# Mutations in a nanobody modelled against a winged helix-turn-helix protein

The surface covered by the binder consisted mainly of loops and strands, with a small contribution from a helix, and offered a mixture of nonpolar side chains, polar side chains and exposed backbone. It belonged to a winged helix-turn-helix domain-containing protein from Streptosporangiaceae, and the binder was a 116-residue nanobody (VHH). All structures and binding effects were computed, and none was measured.

Target sequence: MVGSQESAPQWRQDRARWKQAYDILRGQLERGEYKTGFPIPSLNQLEQQFPDLARNTIRKAVDRLEREGFVRAEVGVGTFVRPSDEWEPTGD

Starting nanobody: QLQLVESGGGLVQAGGSLRLSCTASGSAEWMFWFRQGPGKEREFVAVITVSSGSLHYVDSVKGRFTISRDNAKNTLYLQMNSLKSEDTAVYYCAAAVIGPDYQAYWGKGTRVTVSS

Folding the sequences together gives this model.
């Protein structure tokens, strides 16, 4: 297996970092990288994957995913992928 | 390559109890029970976090089902009490590991039939 660490993404300076993080995570969901009913990485795990981002920045990205129906947070347990027919993404 | 083997399914009368087991061949971060009733989509039942034992249940089973884990045997359990006909389903053990590569694993399922 090729090395298991991902390179940190290069952030555009002319766009909000939380929105860029959201776009990355949404793309992963839409490509099926996380299975319906299973968790996405926790905030702690996302901080490790995006070391340049503050926790609140990551939380904003995940909060938008939840508002748009991609995921449902269960406090103390994880954030779980909802069925794709419940997803209601918005433009911005 | 995590393998999951369920057991303990069977026929039980409404109001009865049944305990399902799932033996895992390796480590996971979350272990789950899902179920699929006749003509229905597979649905979440319960999850336990391996490291902390934190857990969550679908509302329809709260107070009746208990998820637990024996770390030494690497075995997941579902104790099902006060069974209802709507609990009739194939029950699946599942596991997830989130690292560089996201990994999701499923067992083959064990059938539970609740008769009235």
């Amino acid at each position: 297996m090729v090395g298991s660490q991902e390179s940190a993404p290069q952030w555009r300076q002319d766009r909000a970092r939380w929105k860029q993080a959201y776009d990355i995570l949404r793309g992963q969901l839409e490509r099926g990288e996380y299975k319906t009913g299973f968790p996405i990485p926790s905030l702690n795990q996302l901080e490790q994957q995006f070391p340049d981002l503050a926790r609140n920045t990551i939380r904003k990205a995940v909060d938008r995913l939840e508002r748009e129906g991609f995921v449902r947070a269960e406090v103390g347990v994880g954030t779980f992928v909802r069925p794709s027919d419940e997803w209601e993404p918005t433009g911005d | 390559q995590l393998q999951l083997v369920e057991s303990g399914g069977g026929l039980v009368q409404a109001g009865g109890s049944l305990r399902l087991s799932c033996t895992a061949s390796g480590s996971a971060e979350w272990m789950f029970w899902f179920r699929q009733g006749p003509g229905k989509e597979r649905e979440f039942v319960a999850v336990i976090t391996v490291s902390s034992g934190s857990l969550h249940y679908v509302d329809s089973v709260k107070g009746r089902f208990t998820i637990s884990r024996d770390n030494a045997k690497n075995t997941l359990y579902l104790q099902m009490n006060s069974l209802k006909s709507e609990d009739t389903a194939v029950y699946y053990c599942a596991a997830a590991v989130i690292g560089p590569d996201y990994q999701a694993y499923w067992g083959k399922g064990t059938r539970v039939t609740v008769s009235s």

The site comprised target residues in two stretches, Glu33 to Gln45 and Glu74 to Phe80. Numbering is sequential along each chain and follows no antibody scheme. All mutations were in the binder, and each candidate was built from and compared with the working design, the best sequence up to that point.

## 1. W30M+A104N

Given W30M+A104N, binding was expected to be weaker than with the starting nanobody. The pair replaced an aromatic ring in the first binding loop, CDR1, with a flexible chain and added a polar amide to CDR3. Neither sequence could be placed reliably on the target, so contacts could not explain the result.

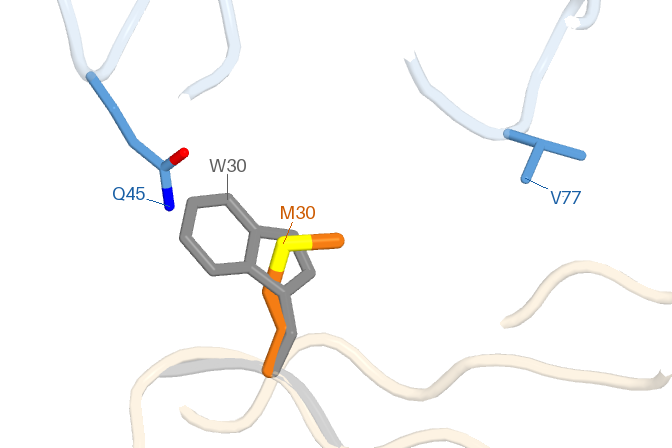
W30M near target Gln45 and Val77, with the old binder laid onto the new pose, the old side chain gray, the new one orange and target residues blue. In every panel, a dashed line is a polar contact in that particular model; the discussion ignores those that don't recur across predictions.

## 2. S54Y+A95Y

The predicted effect of S54Y+A95Y on binding was unfavorable. Two small residues, one in CDR2 and one at the base of CDR3, became bulky tyrosines. Crowding was a possible cause, but the binding geometry was uncertain both before and after.

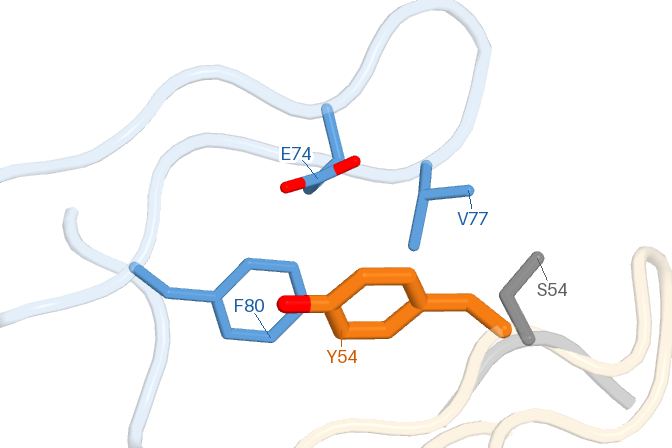
S54Y with target Glu74, Val77 and Phe80, the old binder superimposed on the new pose.

## 3. A95V+A104M

A95V+A104M was evaluated for its effect on binding, and the prediction was unfavorable. Both mutations added nonpolar bulk to CDR3. The nanobody still lacked a well-defined position on the target, and the loss could not be assigned to either mutation.

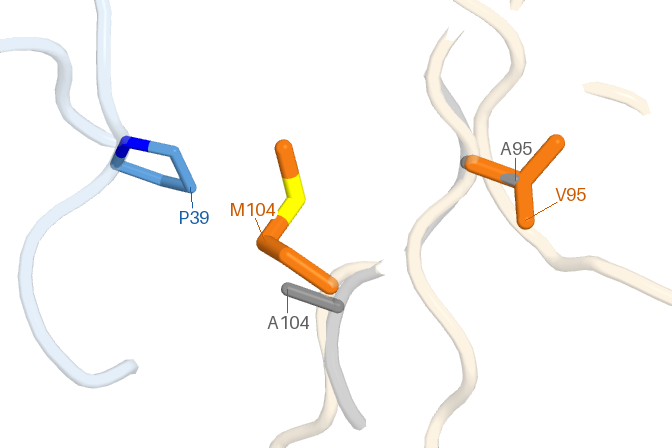
A95V+A104M with target Pro39, the old binder superimposed on the new pose.

## 4. V47N+A95Y

Following V47N+A95Y, the target was predicted to be bound less well than by the working design. A nonpolar residue just ahead of CDR2 became polar, and position 95 again received tyrosine. No dependable contacts were available. All three candidates that enlarged binder Ala95 had fared worse, although each carried a second mutation. The starting nanobody remained the working design.

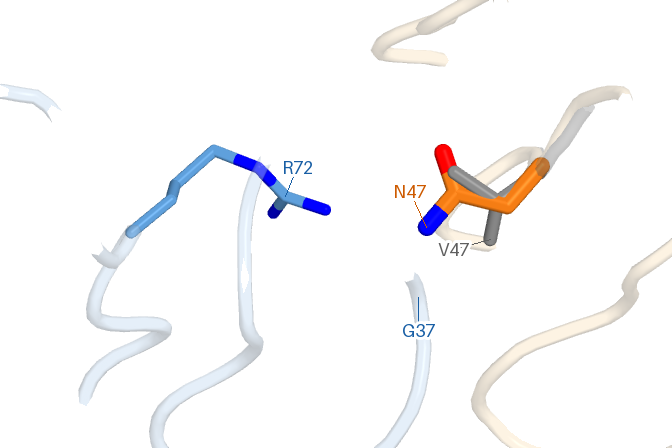
V47N with target Gly37 and Arg72, the old binder superimposed on the new pose.

## 5. T49N+S54G

Given T49N+S54G, improved binding was expected. With these CDR2 mutations, the previously uncertain complex took on a credible geometry. Binder Asn49 lay against target Val77 and hydrogen-bonded to its backbone, while binder Gly54 only grazed target Gly76 and Val77.

An asparagine amide is a good partner for exposed backbone, and glycine may have let the loop turn more easily beside it. Their contributions were not separated, and both were carried forward.

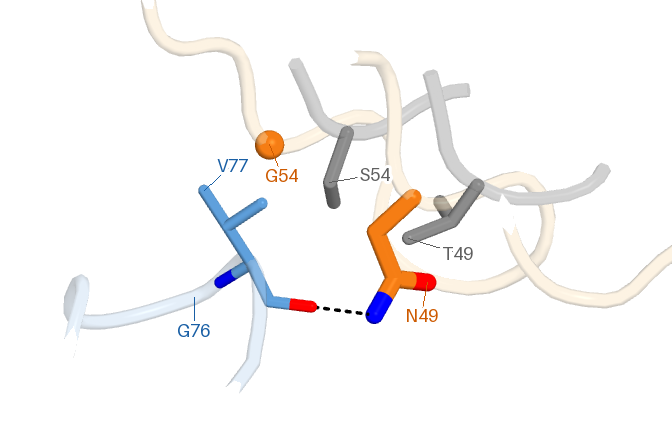
T49N+S54G beside target Gly76 and Val77.

## 6. A94V

For A94V, the computed effect on binding was essentially null. At the base of CDR3, valine rested against target Phe38, which alanine had scarcely reached. However, binder Trp30 lost its packing with target Phe80, as did binder Ala96 with target Pro39. The gain and losses may have cancelled, and Ala94 was retained.

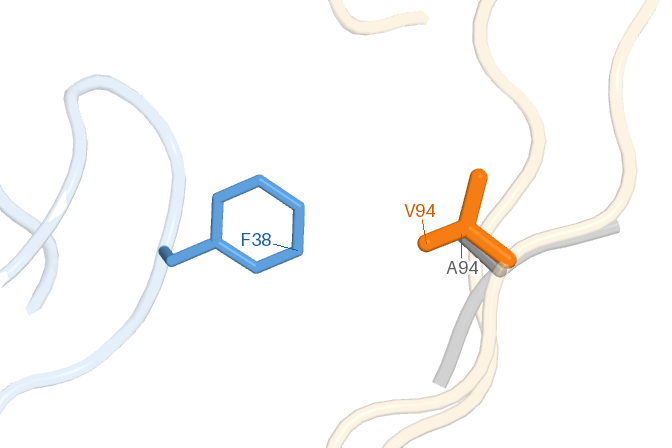
A94V beside target Phe38.

## 7. H56Y+I98L

H56Y+I98L was assessed for binding, and the computed verdict was unfavorable. Near the end of CDR2, binder His56 had hydrogen-bonded to target Glu74; tyrosine contacted target Arg72, Glu74 and Phe80 but lacked that bond. In CDR3, Ile98 had fitted against target Pro39, Pro41 and Gln45, whereas leucine merely brushed Gln45.

Elsewhere, binder Phe44 gained contact with target Gly37, but binder Phe32 left target Phe80, and binder Trp30 and Asn49 both lost their bonds to the backbone of target Val77. The new packing apparently did not compensate, and the pair was dropped.

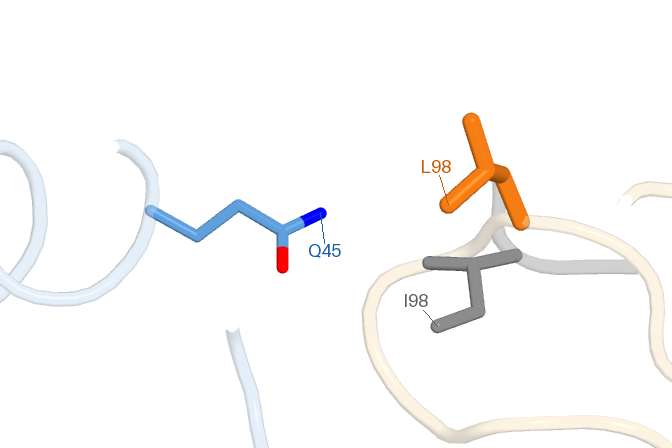
I98L with target Gln45, the old binder superimposed on the new pose.

## 8. V47W

Following V47W, predicted binding was far poorer than that of the working design. Binder Val47 had sat against target Phe80, and with tryptophan the complex could no longer be modelled with confidence. The large indole probably did not fit a space suited to valine, which was kept.

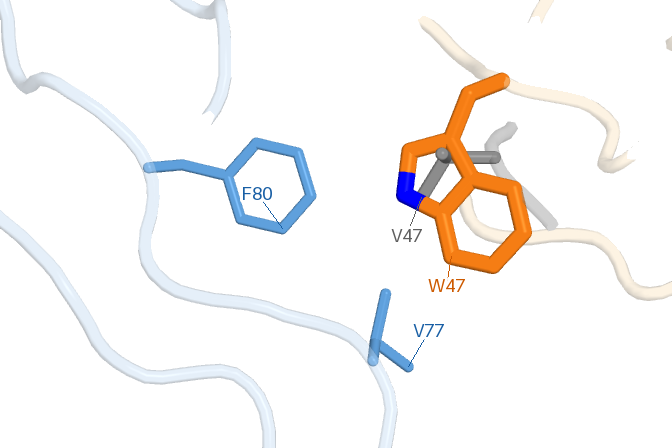
V47W with target Val77 and Phe80.

## 9. E29Q+V47N

Given E29Q+V47N, greatly diminished binding was expected. Binder Glu29 in CDR1 had hydrogen-bonded to target Gln45, and binder Val47 had met target Phe80; the candidate had no reliable placement and was discarded. Glutamine can still form hydrogen bonds, so a polar asparagine facing a phenyl ring seemed the likelier cause, although it was not tested alone.

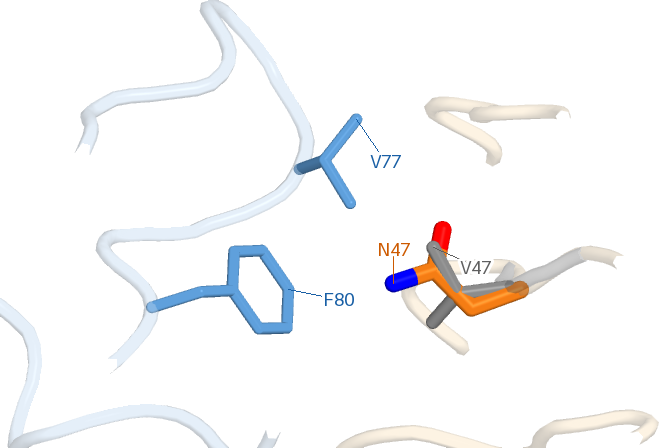
V47N with target Val77 and Phe80, the candidate laid onto the earlier design's pose.

## 10. I98Y+Y102M

The predicted effect of I98Y+Y102M on binding was about neutral. In CDR3, Tyr98 kept isoleucine's contacts with target Pro41 and Gln45 but not Pro39. Binder Tyr102 had leaned on target Tyr34, whereas methionine reached target Lys35 and Phe38. One set of packing contacts seemed to substitute for another, and the working design was unchanged.

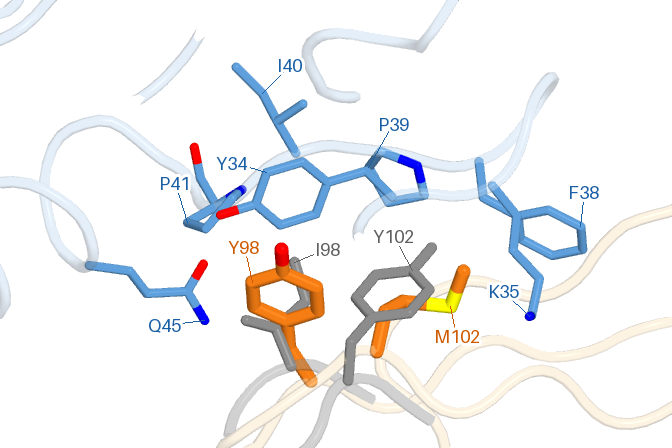
I98Y+Y102M among target Tyr34, Lys35, Phe38, Pro39, Pro41 and Gln45.

## 11. N49I+A96Y

When N49I+A96Y was evaluated, the binding prediction was unfavorable. Binder Asn49 had bonded to the backbone of target Val77, and binder Ala96 in CDR3 had touched target Phe38 and Pro39. The candidate's orientation was uncertain. An isoleucine side chain cannot hydrogen-bond, and tyrosine needs much more room than alanine, so either could have contributed. Neither was kept.

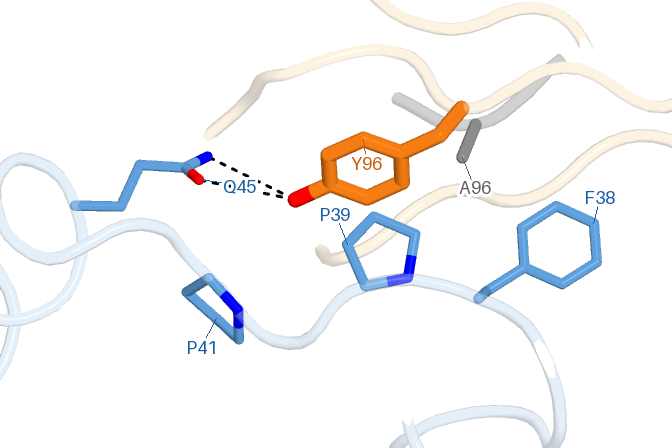
A96Y with target Phe38, Pro39, Pro41 and Gln45.

## 12. W30V

Following W30V, the target was expected to be bound more weakly than by the working design. Binder Trp30 had bridged both stretches of the site, contacting target Pro39 and Phe80 and hydrogen-bonding to the backbone of target Val77. Valine has neither the reach nor the ring NH of tryptophan, which plausibly explained why no convincing complex emerged. Trp30 was retained.

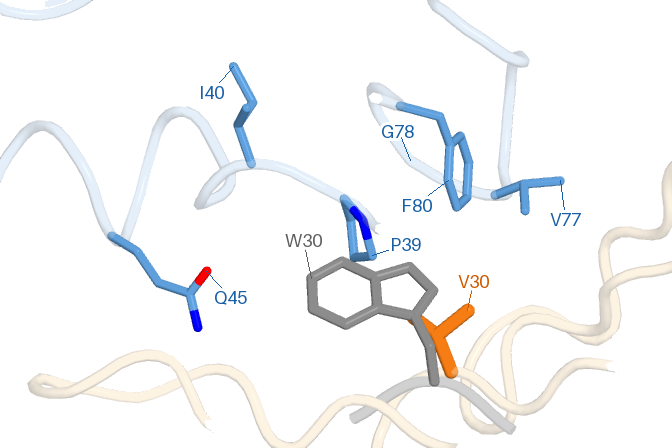
W30V with target Pro39, Ile40, Gln45, Val77, Gly78 and Phe80.

## 13. E29H+A104I

Given E29H+A104I, greatly improved binding was expected. In CDR3, Ala104 had contacted only target Phe38, while isoleucine also reached target Lys35. Binder His29 made only glancing contact with target Gln45, to which glutamate had hydrogen-bonded. Packing was also lost between binder Trp30 and target Phe80, and between binder Ala96 and Ile98 and target Pro39.

Isoleucine may have better covered the phenyl ring and the aliphatic part of the lysine, but the contacts did not explain so large a gain. Neither mutation was isolated, and asparagine and methionine at position 104 had appeared in unfavorable pairs on the starting sequence. Both His29 and Ile104 entered the working design.

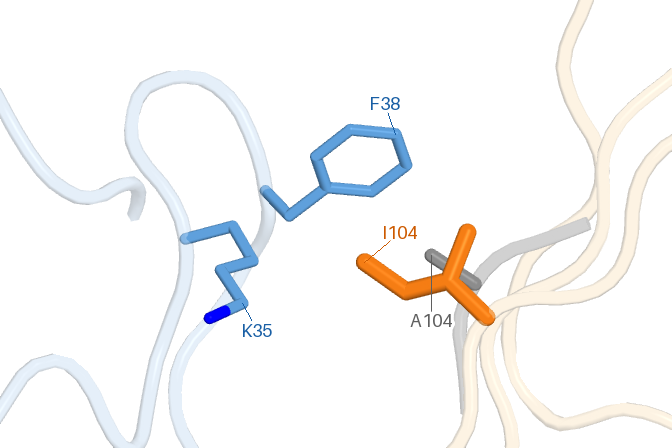
A104I beside target Lys35 and Phe38.

## 14. A96Y

For A96Y alone, the computed effect on binding was unfavorable. Binder Ala96 by now only skimmed target Phe38, whereas tyrosine packed against target Phe38 and Pro39 and hydrogen-bonded to the Pro39 backbone. Binder Tyr102, however, lost the bond it made to that backbone in the working design, while gaining contact with target Pro41. The new ring may thus have displaced a better-placed partner, and it was not adopted.

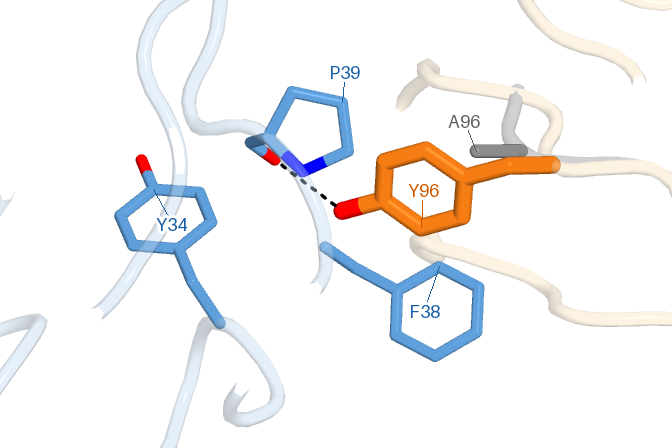
A96Y with target Tyr34, Phe38 and Pro39.

## 15. Y102W

Y102W was assessed for binding, and the prediction was unfavorable. Tryptophan preserved the contact with target Tyr34 and spread onto target Pro39 and Pro41, but tyrosine's hydrogen bond to the Pro39 backbone disappeared. As with A96Y, this suggested that the bond was worth more than added packing. Binder Tyr102 stayed.

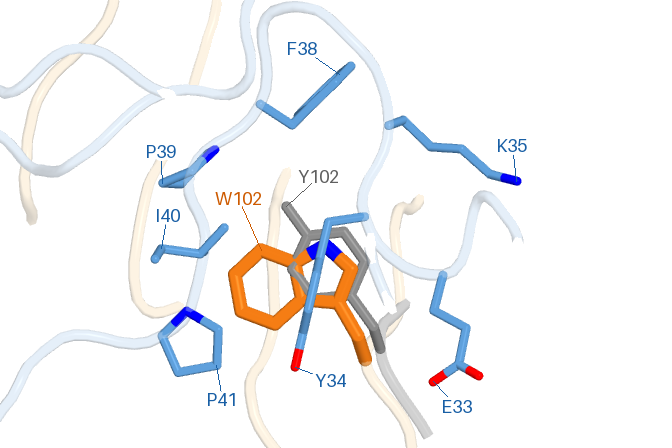
Y102W with target Glu33 to Lys35 and Phe38 to Pro41.

## 16. A96L

Following A96L, the target was predicted to be bound better than by the working design. In place of alanine's marginal contact with target Phe38, leucine settled against target Pro39. Binder Tyr102 kept its bond to the Pro39 backbone and gained another to the backbone of target Lys35, although binder Phe32 lost contact with target Phe80.

Unlike tyrosine, leucine appeared to fill this nonpolar space without competing for the backbone. A96L was carried forward.

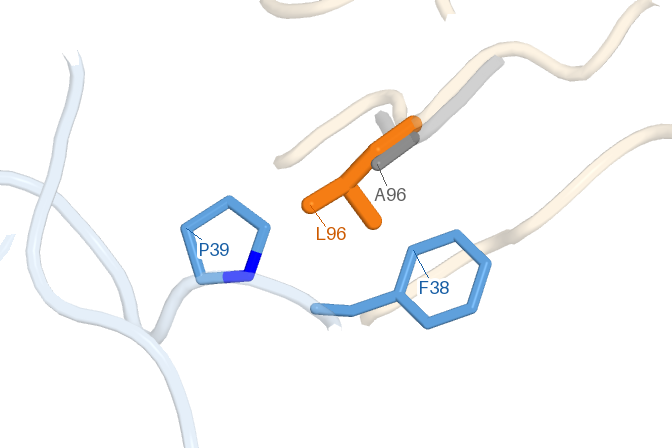
A96L beside target Phe38 and Pro39.

## The resulting design and the target's preferences

The best design overall carried E29H+T49N+S54G+A96L+A104I. It was predicted to bind far better than the starting nanobody, with a confidently modelled interface.

Final nanobody: QLQLVESGGGLVQAGGSLRLSCTASGSAHWMFWFRQGPGKEREFVAVINVSSGGLHYVDSVKGRFTISRDNAKNTLYLQMNSLKSEDTAVYYCAALVIGPDYQIYWGKGTRVTVSS

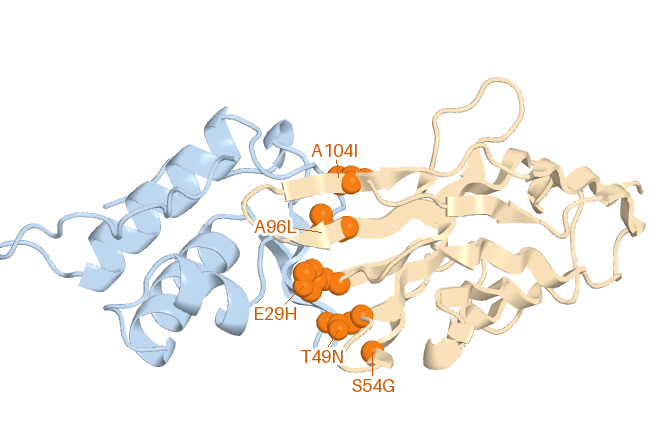
The whole final complex, with the target pale blue, the binder pale orange and side chains that differ from the start as orange spheres.

The predictions favored nonpolar cover over target Phe38 and Pro39. Binder Phe32, Phe34, Ile104 and Trp106 met the phenylalanine, while binder Trp30, Phe32 and Leu96 met the proline. Binder Ile98 extended the interface to target Pro41 and Gln45. Medium-sized aliphatic side chains suited positions 96 and 104, although only Leu96 was tested alone.

Around this patch, the predictions favored hydrogen bonds to the target's backbone: from binder Trp30 and Asn49 to Val77, from binder Ser52 to Gly76, and from binder Tyr102 to Lys35 and Pro39. Binder His56 also bonded to target Glu74, and in the final model binder His29 bonded to target Gln45. Glycine at binder position 54 was favored together with Asn49.

The predictions argued against shrinking binder Trp30, placing tyrosine at 96 or tryptophan at 102, and putting a bulky residue at 47. Paired mutations also cast doubt on a polar residue at 47 and on enlarging Ala95. Overall, added packing was favored when it preserved the hydrogen bonds to the target's backbone, though not in every such case, and candidates that gave up those bonds for extra contact fared worse.